# Editing a nanobody against a Bradyrhizobium cold-shock protein

The target was a cold-shock protein from Bradyrhizobium, possibly represented here by a single domain. The site comprised strand residues, several of them aromatic, bordered by loops bearing charged side chains. The binder was a 126-residue nanobody.

Target sequence: MKTGRIISYNNDRGFGWLRNSDGGPDLFVHVSEFPRGYDPVIGQNVSFEIEFDDRRGKTKAVGVRLI

Starting nanobody: QVQLQESGGGLVQAGGSLRLSCAASGSINSLNSRGWYRQAPGKEREFVAGITGGGRTDYADSVKGRFTISRDNAKNTVYLQMNSLKPEDTAVYYCAVMEFVYDGVDLDDEEFYGYWGQGTQVTVSS

Folding the sequences together gives this model.
Amino acid sequence: MKTGRIISYNNDRGFGWLRNSDGGPDLFVHVSEFPRGYDPVIGQNVSFEIEFDDRRGKTKAVGVRLI
Amino acid sequence: QVQLQESGGGLVQAGGSLRLSCAASGSINSLNSRGWYRQAPGKEREFVAGITGGGRTDYADSVKGRFTISRDNAKNTVYLQMNSLKPEDTAVYYCAVMEFVYDGVDLDDEEFYGYWGQGTQVTVSS
């Protein structure tokens, strides 16, 4: 389990980036990983898991929860 | 609404140079990340170079040291200076833009480019 915050979100495309509290690169996140009914807000503290995105060849955040 | 216009392609001998230009109009300005891709016959389209609104650049390994991406914010135009050209650089070159603003984006992530130009042919003869 990792923690961080939302630092960028594109409503039209349905994705954004999280800044990892542990350092390291920012993590891509798709809107489907957020809780149902949540409208992403820059600065929201979150917990998440990291997975490898085979399609992009890069890591992504999944299972995002508000904290 | 975004329009991208490439120019500067042509025929050049190996070892020569070309400069490609891509003018953007509509809702795109100097903050949006831009990129150059190329596609040779029978090959998949590949990343060549990109630049963020903050000026961070990235290049494909095959062009590092030979190609330089730059921009002119007053003209809303990005350039690709191509030096020491080789026959394997022969391709259609496309400019592309990310219609959102995020300076931390991976410039080689093709799916994030929402708008693409029509392409300009570069042919390098041996």

Residues were numbered sequentially along each chain, without an antibody numbering scheme. All structures and binding effects were computed, and only experiments could confirm them. Each round edited the best design so far, called the template, and was compared with it.

The starting nanobody engaged the site through its CDR3 loop. Its F100, Y102, V105 and F112 gathered around target W17, while its acidic residues paired with target R13, R55, R56 and K58.

## 1. E111Y

E111Y, in CDR3, was predicted to boost binding and entered the template. The glutamate had formed salt bridges with target R55 and R56 and rested against R56. Tyrosine gave these up, kept the backbone hydrogen bond to target R13, and settled against target F15 and F28. Binder F112 also gained a backbone hydrogen bond to R13. Covering the aromatic surface was apparently worth more than the lost charge pairs.

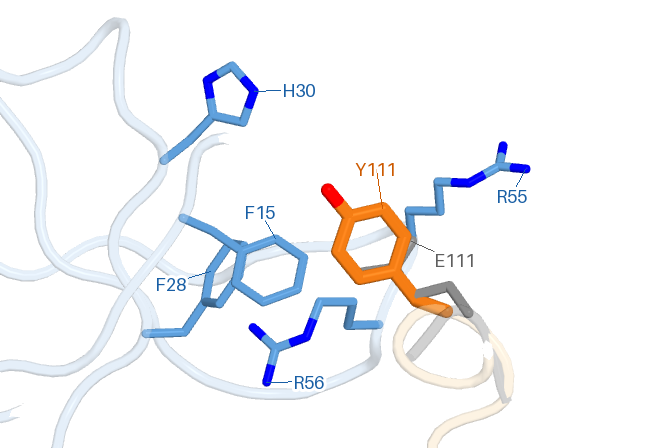
E111Y is shown near target F15, F28, H30, R55 and R56, with the old side chain gray, the new one orange and target residues blue. The close-ups each come from a single predicted structure, whose polar contacts are dashed; a bond that most other predictions lack is treated as absent in the text.

## 2. F100L, D109H and F112I

Together, the CDR3 edits F100L, D109H and F112I were predicted to diminish binding sharply and were discarded. In the template, F100 lay against target N10, F15 and W17, F112 covered F15, W17 and F28, and D109 paired with R56. The variant, lacking both rings and the acid, could not be placed reliably on the target. This round alone could not apportion the loss.

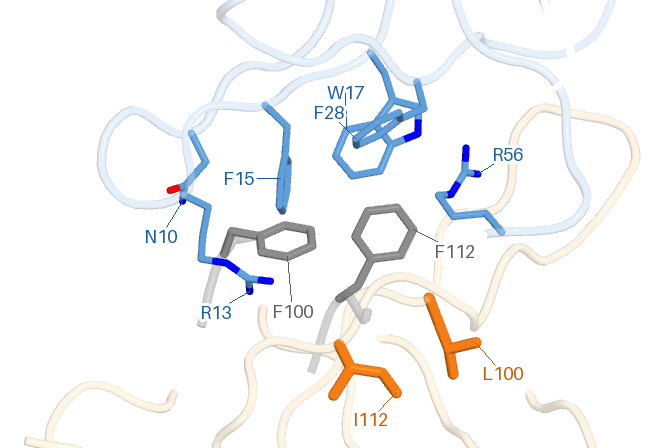
F112I and F100L are overlaid on the template pose near target N10, F15, W17 and F28.

## 3. Y102D

Y102D was computed to be highly unfavorable and was dropped. The tyrosine had contacted target I7, S8 and W17 and hydrogen-bonded to D26. No dependable complex emerged with aspartate, which probably left that surface uncovered while bringing a negative charge near D26.

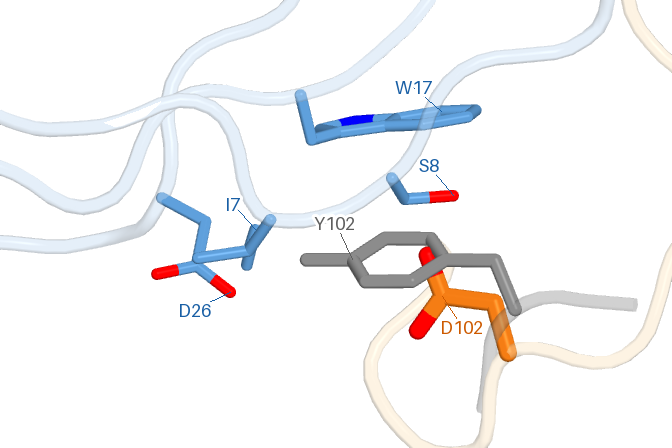
Y102D is overlaid on the template pose beside target I7, S8, W17 and D26.

## 4. E99Y

E99Y, in CDR3, was predicted to diminish binding, so the template stood. Tyrosine still lay against target R13 and reached F15, but could not reproduce the glutamate's salt bridge to R13. Elsewhere, binder D109 gained contact with target K58, and binder Y111 with R56. However, F100 lost target N10, V105 lost W17, and Y111 lost its backbone hydrogen bond to R13. The added ring seemingly did not repay the missing charge and disturbed neighbors.

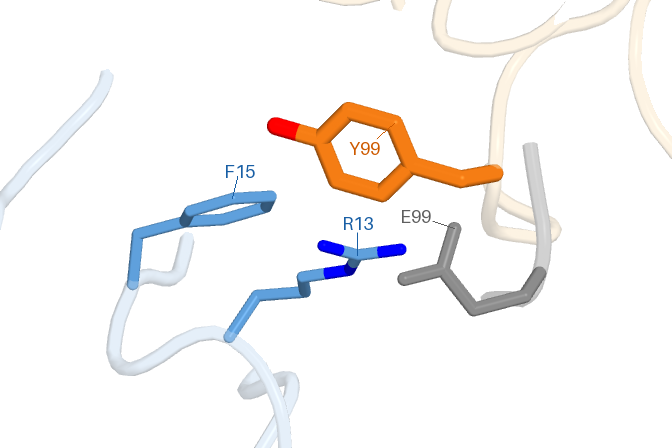
E99Y is shown with target R13 and F15.

## 5. D106H

D106H was predicted to be severely damaging and was rejected. This CDR3 aspartate had rested against target K58 and formed a salt bridge with it. Histidine is larger and carries no negative charge, which may explain why the variant's position on the target was uncertain.

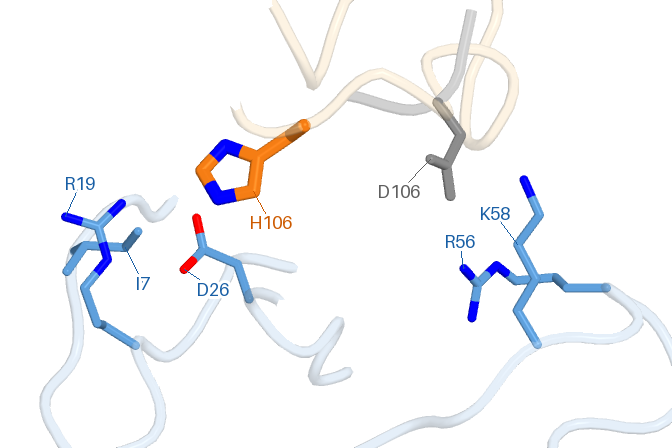
D106H is overlaid on the template pose among target I7, R19, D26, R56 and K58.

## 6. F112E

A large loss of binding was predicted for F112E, which was not kept. The phenylalanine had sat on the patch formed by target F15, W17 and F28, and its replacement yielded no trustworthy arrangement. Burying a carboxylate against those rings would probably be costly, even with arginines nearby.

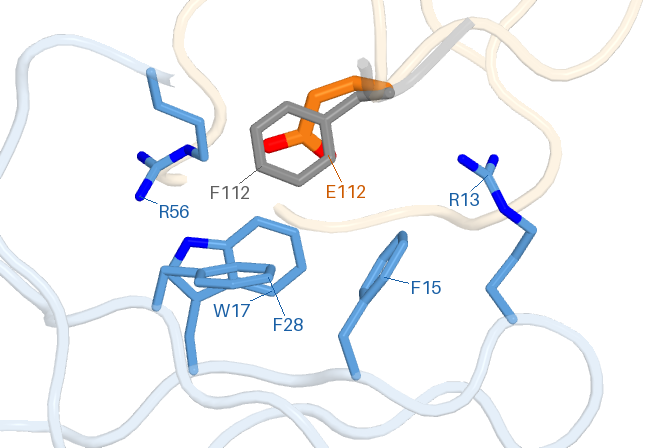
F112E is overlaid on the template pose near target F15, W17 and F28.

## 7. Y102L

Y102L was computed to be strongly unfavorable, leaving the template unchanged. The tyrosine's contacts with target I7, S8, W17 and D26 gave way to a poorly defined binding mode. Hydrophobicity alone thus seemed insufficient here, since leucine lacks the reach and flat face of a ring.

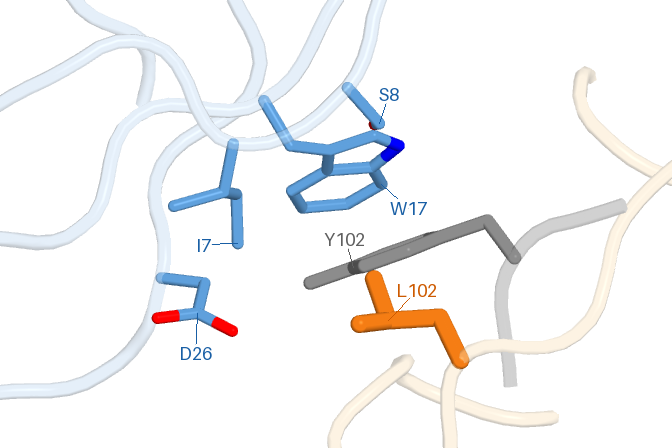
Y102L is shown with target I7, S8, W17 and D26.

## 8. F112K

F112K was predicted to diminish binding greatly and was set aside. The complex was again unresolved. Lysine brought a charge to the position facing target F15, W17 and F28, where nearby R13 and R56 might also repel it. With glutamate faring similarly, the patch appeared to disfavor charge of either sign.

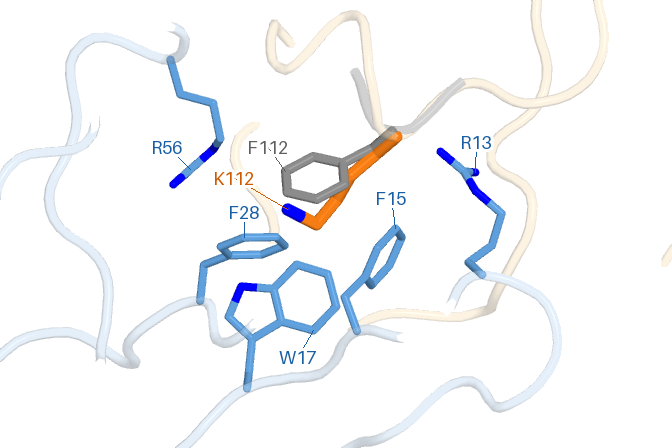
F112K is overlaid on the template pose near target R13, F15, W17, F28 and R56.

## 9. D106R

D106R was predicted to be very damaging and was not adopted. It replaced the acidic partner of target K58 with a long, positive side chain, and no credible docking resulted. Turning an attraction into a repulsion was the likely cause.

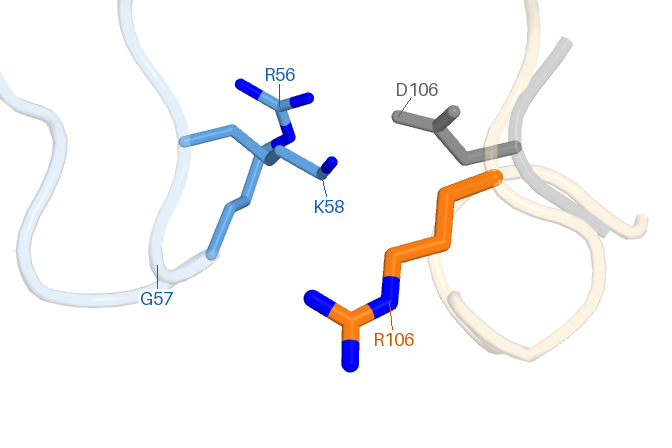
D106R is shown beside target R56, G57 and K58.

## 10. D106W

D106W was computed to be deeply unfavorable, and the aspartate stayed. Tryptophan could not form the salt bridge to target K58, and the variant lacked a well-defined placement. Rings can associate with lysine, but the results for histidine, arginine and tryptophan all suggested a need for negative charge, small size or both.

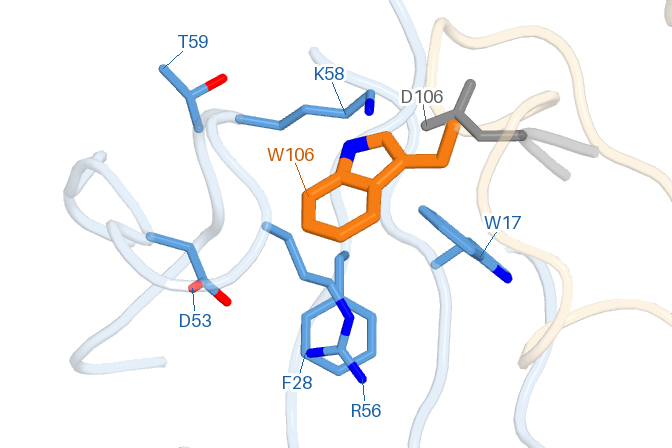
D106W is shown among target W17, F28, D53, R56 and K58.

## 11. F112I

On its own, F112I was predicted to diminish binding drastically and was discarded. Isoleucine is nonpolar, like the phenylalanine that covered target F15, W17 and F28, yet it gave no reliable complex. Its branch next to the backbone may have fitted the loop or the patch poorly. This edit was sufficient for a loss like that of round 2, leaving the effects of F100L and D109H unknown.

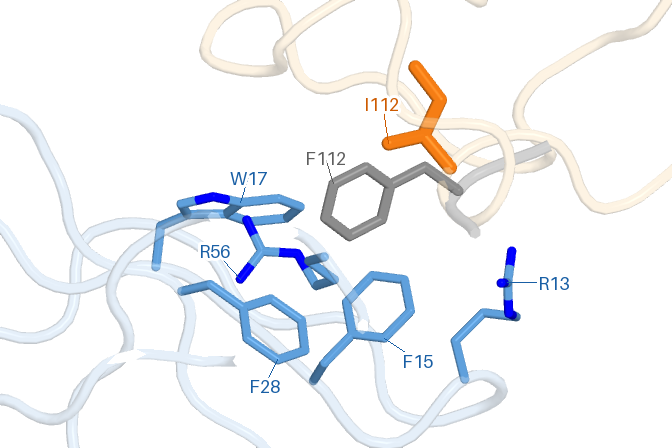
F112I is overlaid on the template pose near target F15, W17 and F28.

## 12. Y111W

Y111W was computed to be unfavorable, so tyrosine remained. Tryptophan kept the contacts with target F15 and F28 and added R56, but lost the backbone hydrogen bond to R13. The larger ring may have displaced the main chain. The same bond had disappeared in round 4, which was consistent with it helping to seat the loop.

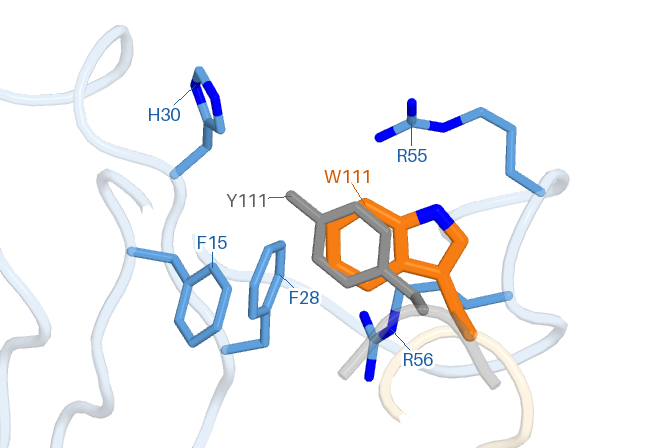
Y111W is shown with target F15, F28, H30, R55 and R56.

## 13. F100W, V101Y and F112Q

The combination of F100W, V101Y and F112Q was predicted to be highly damaging and was dropped. Binder F100 and F112 had shared target F15 and W17, whereas V101 only grazed S8. The variant enlarged adjacent side chains, put a polar amide at the aromatic patch, and could not be positioned with confidence. Crowding or polarity could have been responsible, but no edit was isolated.

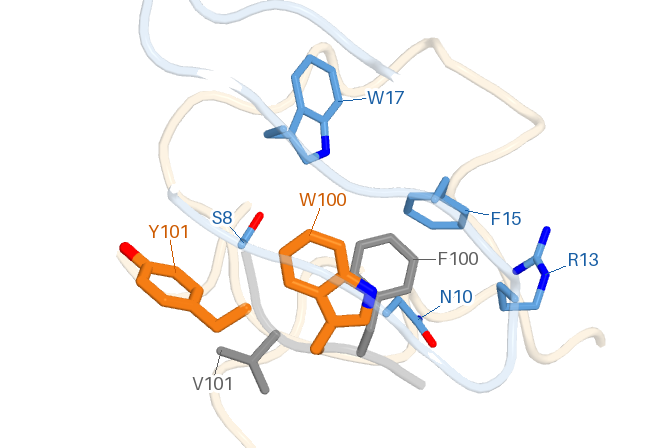
F100W and V101Y are shown near target S8, N10, R13, F15 and W17.

## 14. F112P

Binding was predicted to fall steeply with F112P, which was rejected. The template residue had contributed both a ring against target F15, W17 and F28 and a backbone hydrogen bond to R13. Proline has little reach, restricts the main chain and lacks an amide hydrogen, any of which might explain the absence of a convincing complex.

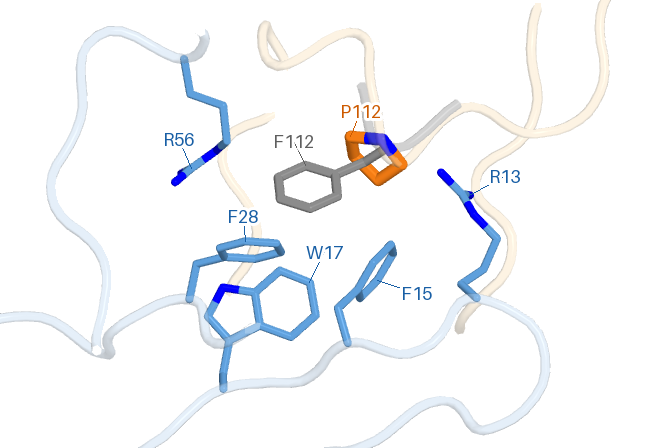
F112P is overlaid on the template pose near target R13, F15, W17 and F28.

## 15. Y102Q

Y102Q was computed to be very unfavorable and was not carried forward. Glutamine could in principle hydrogen-bond to target D26, as tyrosine had, but its binding mode remained uncertain. Alongside the aspartate and leucine results, this pointed to the ring against target I7, S8 and W17 as the important feature.

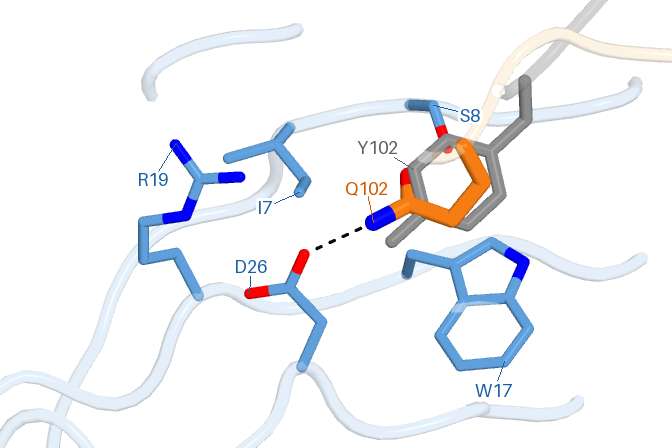
Y102Q is shown with target I7, S8, W17, R19 and D26.

## 16. F112L

F112L was predicted to be advantageous and joined E111Y in the template. Leucine preserved the contacts with target F15, W17 and F28 and the backbone hydrogen bond to R13. In addition, binder D109 now met target K58, and binder Y111 met R56. The smaller side chain may have let its neighbors settle closer. Leucine, like phenylalanine and unlike isoleucine, is unbranched at the beta carbon, suggesting that nonpolar shape mattered more here than aromaticity.

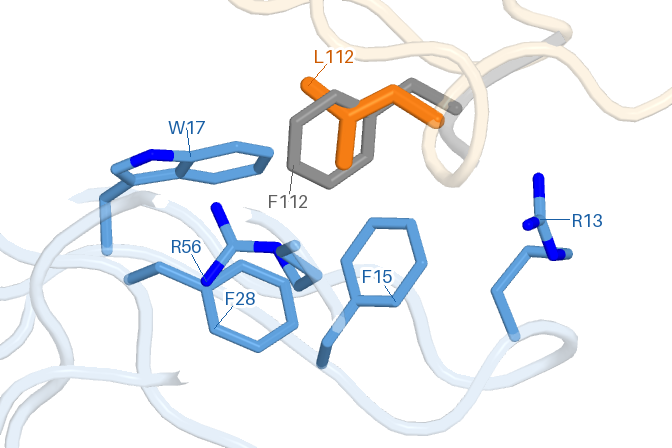
F112L is shown with target R13, F15, W17, F28 and R56.

## 17. E99Q, Y102S and D108W

Applied together, E99Q, Y102S and D108W were predicted to diminish binding severely and were discarded. They removed the acids paired with target R13 and K58, along with the ring lying against I7, S8, W17 and D26. No reliable fit was found. Earlier results at position 102 made the serine a plausible contributor, but the edits were not separated.

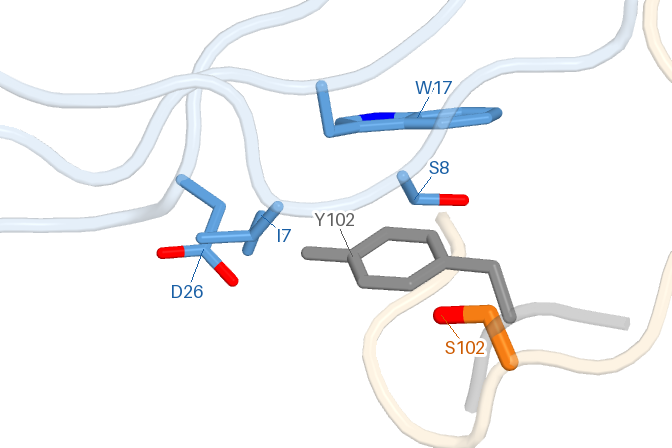
Y102S is overlaid on the template pose beside target I7, S8, W17 and D26.

## 18. L31S, E99D and Y102F

L31S, E99D and Y102F were jointly predicted to boost binding, and all entered the template. Position 31, in CDR1, had no persistent target contact before or after. D99 kept the contact and salt bridge with target R13 using a shorter side chain. F102 still lay against target I7, S8, W17 and D26 but lost the hydrogen bond to D26, so the hydroxyl appeared dispensable in this combination. The contacts did not explain the gain, and no single edit could be credited.

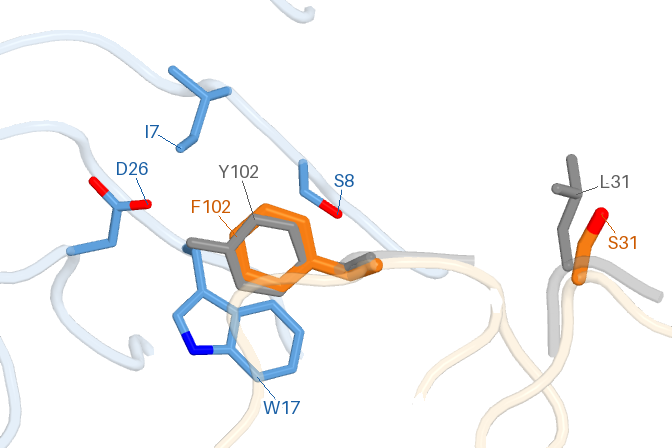
Y102F and L31S are shown, with target I7, S8, W17 and D26 drawn.

## 19. D106N, Y111S and G114T

D106N, Y111S and G114T, all in CDR3, were together computed to be strongly unfavorable and were not kept. Asparagine neutralized a partner of target K58, and serine removed a ring that by then touched target F15, F28, R55 and R56. Threonine added bulk where glycine had only brushed R13. The resulting complex was ill-defined, and the individual contributions remained unknown.

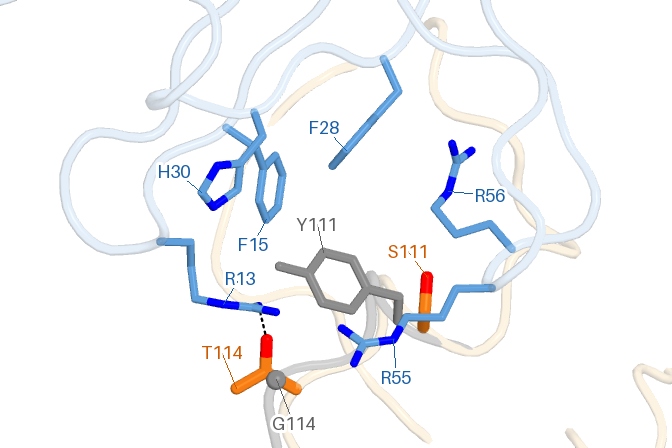
Y111S and G114T are shown near target R13, F15, F28, R55 and R56.

## The final design and what the target favors

The best design came from round 18 and carried L31S, E99D, Y102F, E111Y and F112L. It was predicted to bind far better than the starting nanobody, through a confidently modelled interface.

Final nanobody: QVQLQESGGGLVQAGGSLRLSCAASGSINSSNSRGWYRQAPGKEREFVAGITGGGRTDYADSVKGRFTISRDNAKNTVYLQMNSLKPEDTAVYYCAVMDFVFDGVDLDDEYLYGYWGQGTQVTVSS

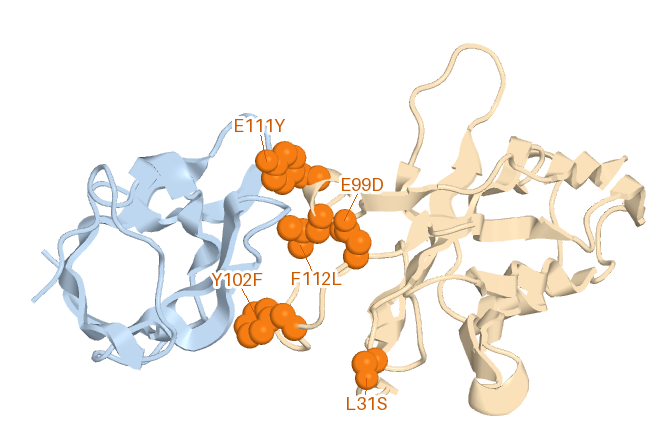
The whole final complex is shown with the target pale blue, the binder pale orange and the side chains that differ from the start as orange spheres.

The predictions favored a CDR3 that covered target F15, W17 and F28 with well-fitted nonpolar side chains. Binder position 102 called for a ring, tyrosine or phenylalanine, against target I7, S8 and W17. Position 111 did best with tyrosine, ahead of glutamate and tryptophan. Position 112 preferred leucine and accepted phenylalanine, and the backbones of both 111 and 112 hydrogen-bonded to target R13. Binder F100 and V105 completed the cover, although neither was varied alone.

Around this core, the predictions favored acids facing the target's basic residues, most clearly aspartate at binder position 106 for K58, and also aspartate or glutamate at 99 for R13. Binder D108 and D109 paired with target K58 and R56, but their individual importance was untested. The computed results argued against nonaromatic residues at 102, bulky or positive residues at 106, tyrosine in place of the acid at 99, and charged residues, proline or isoleucine at 112.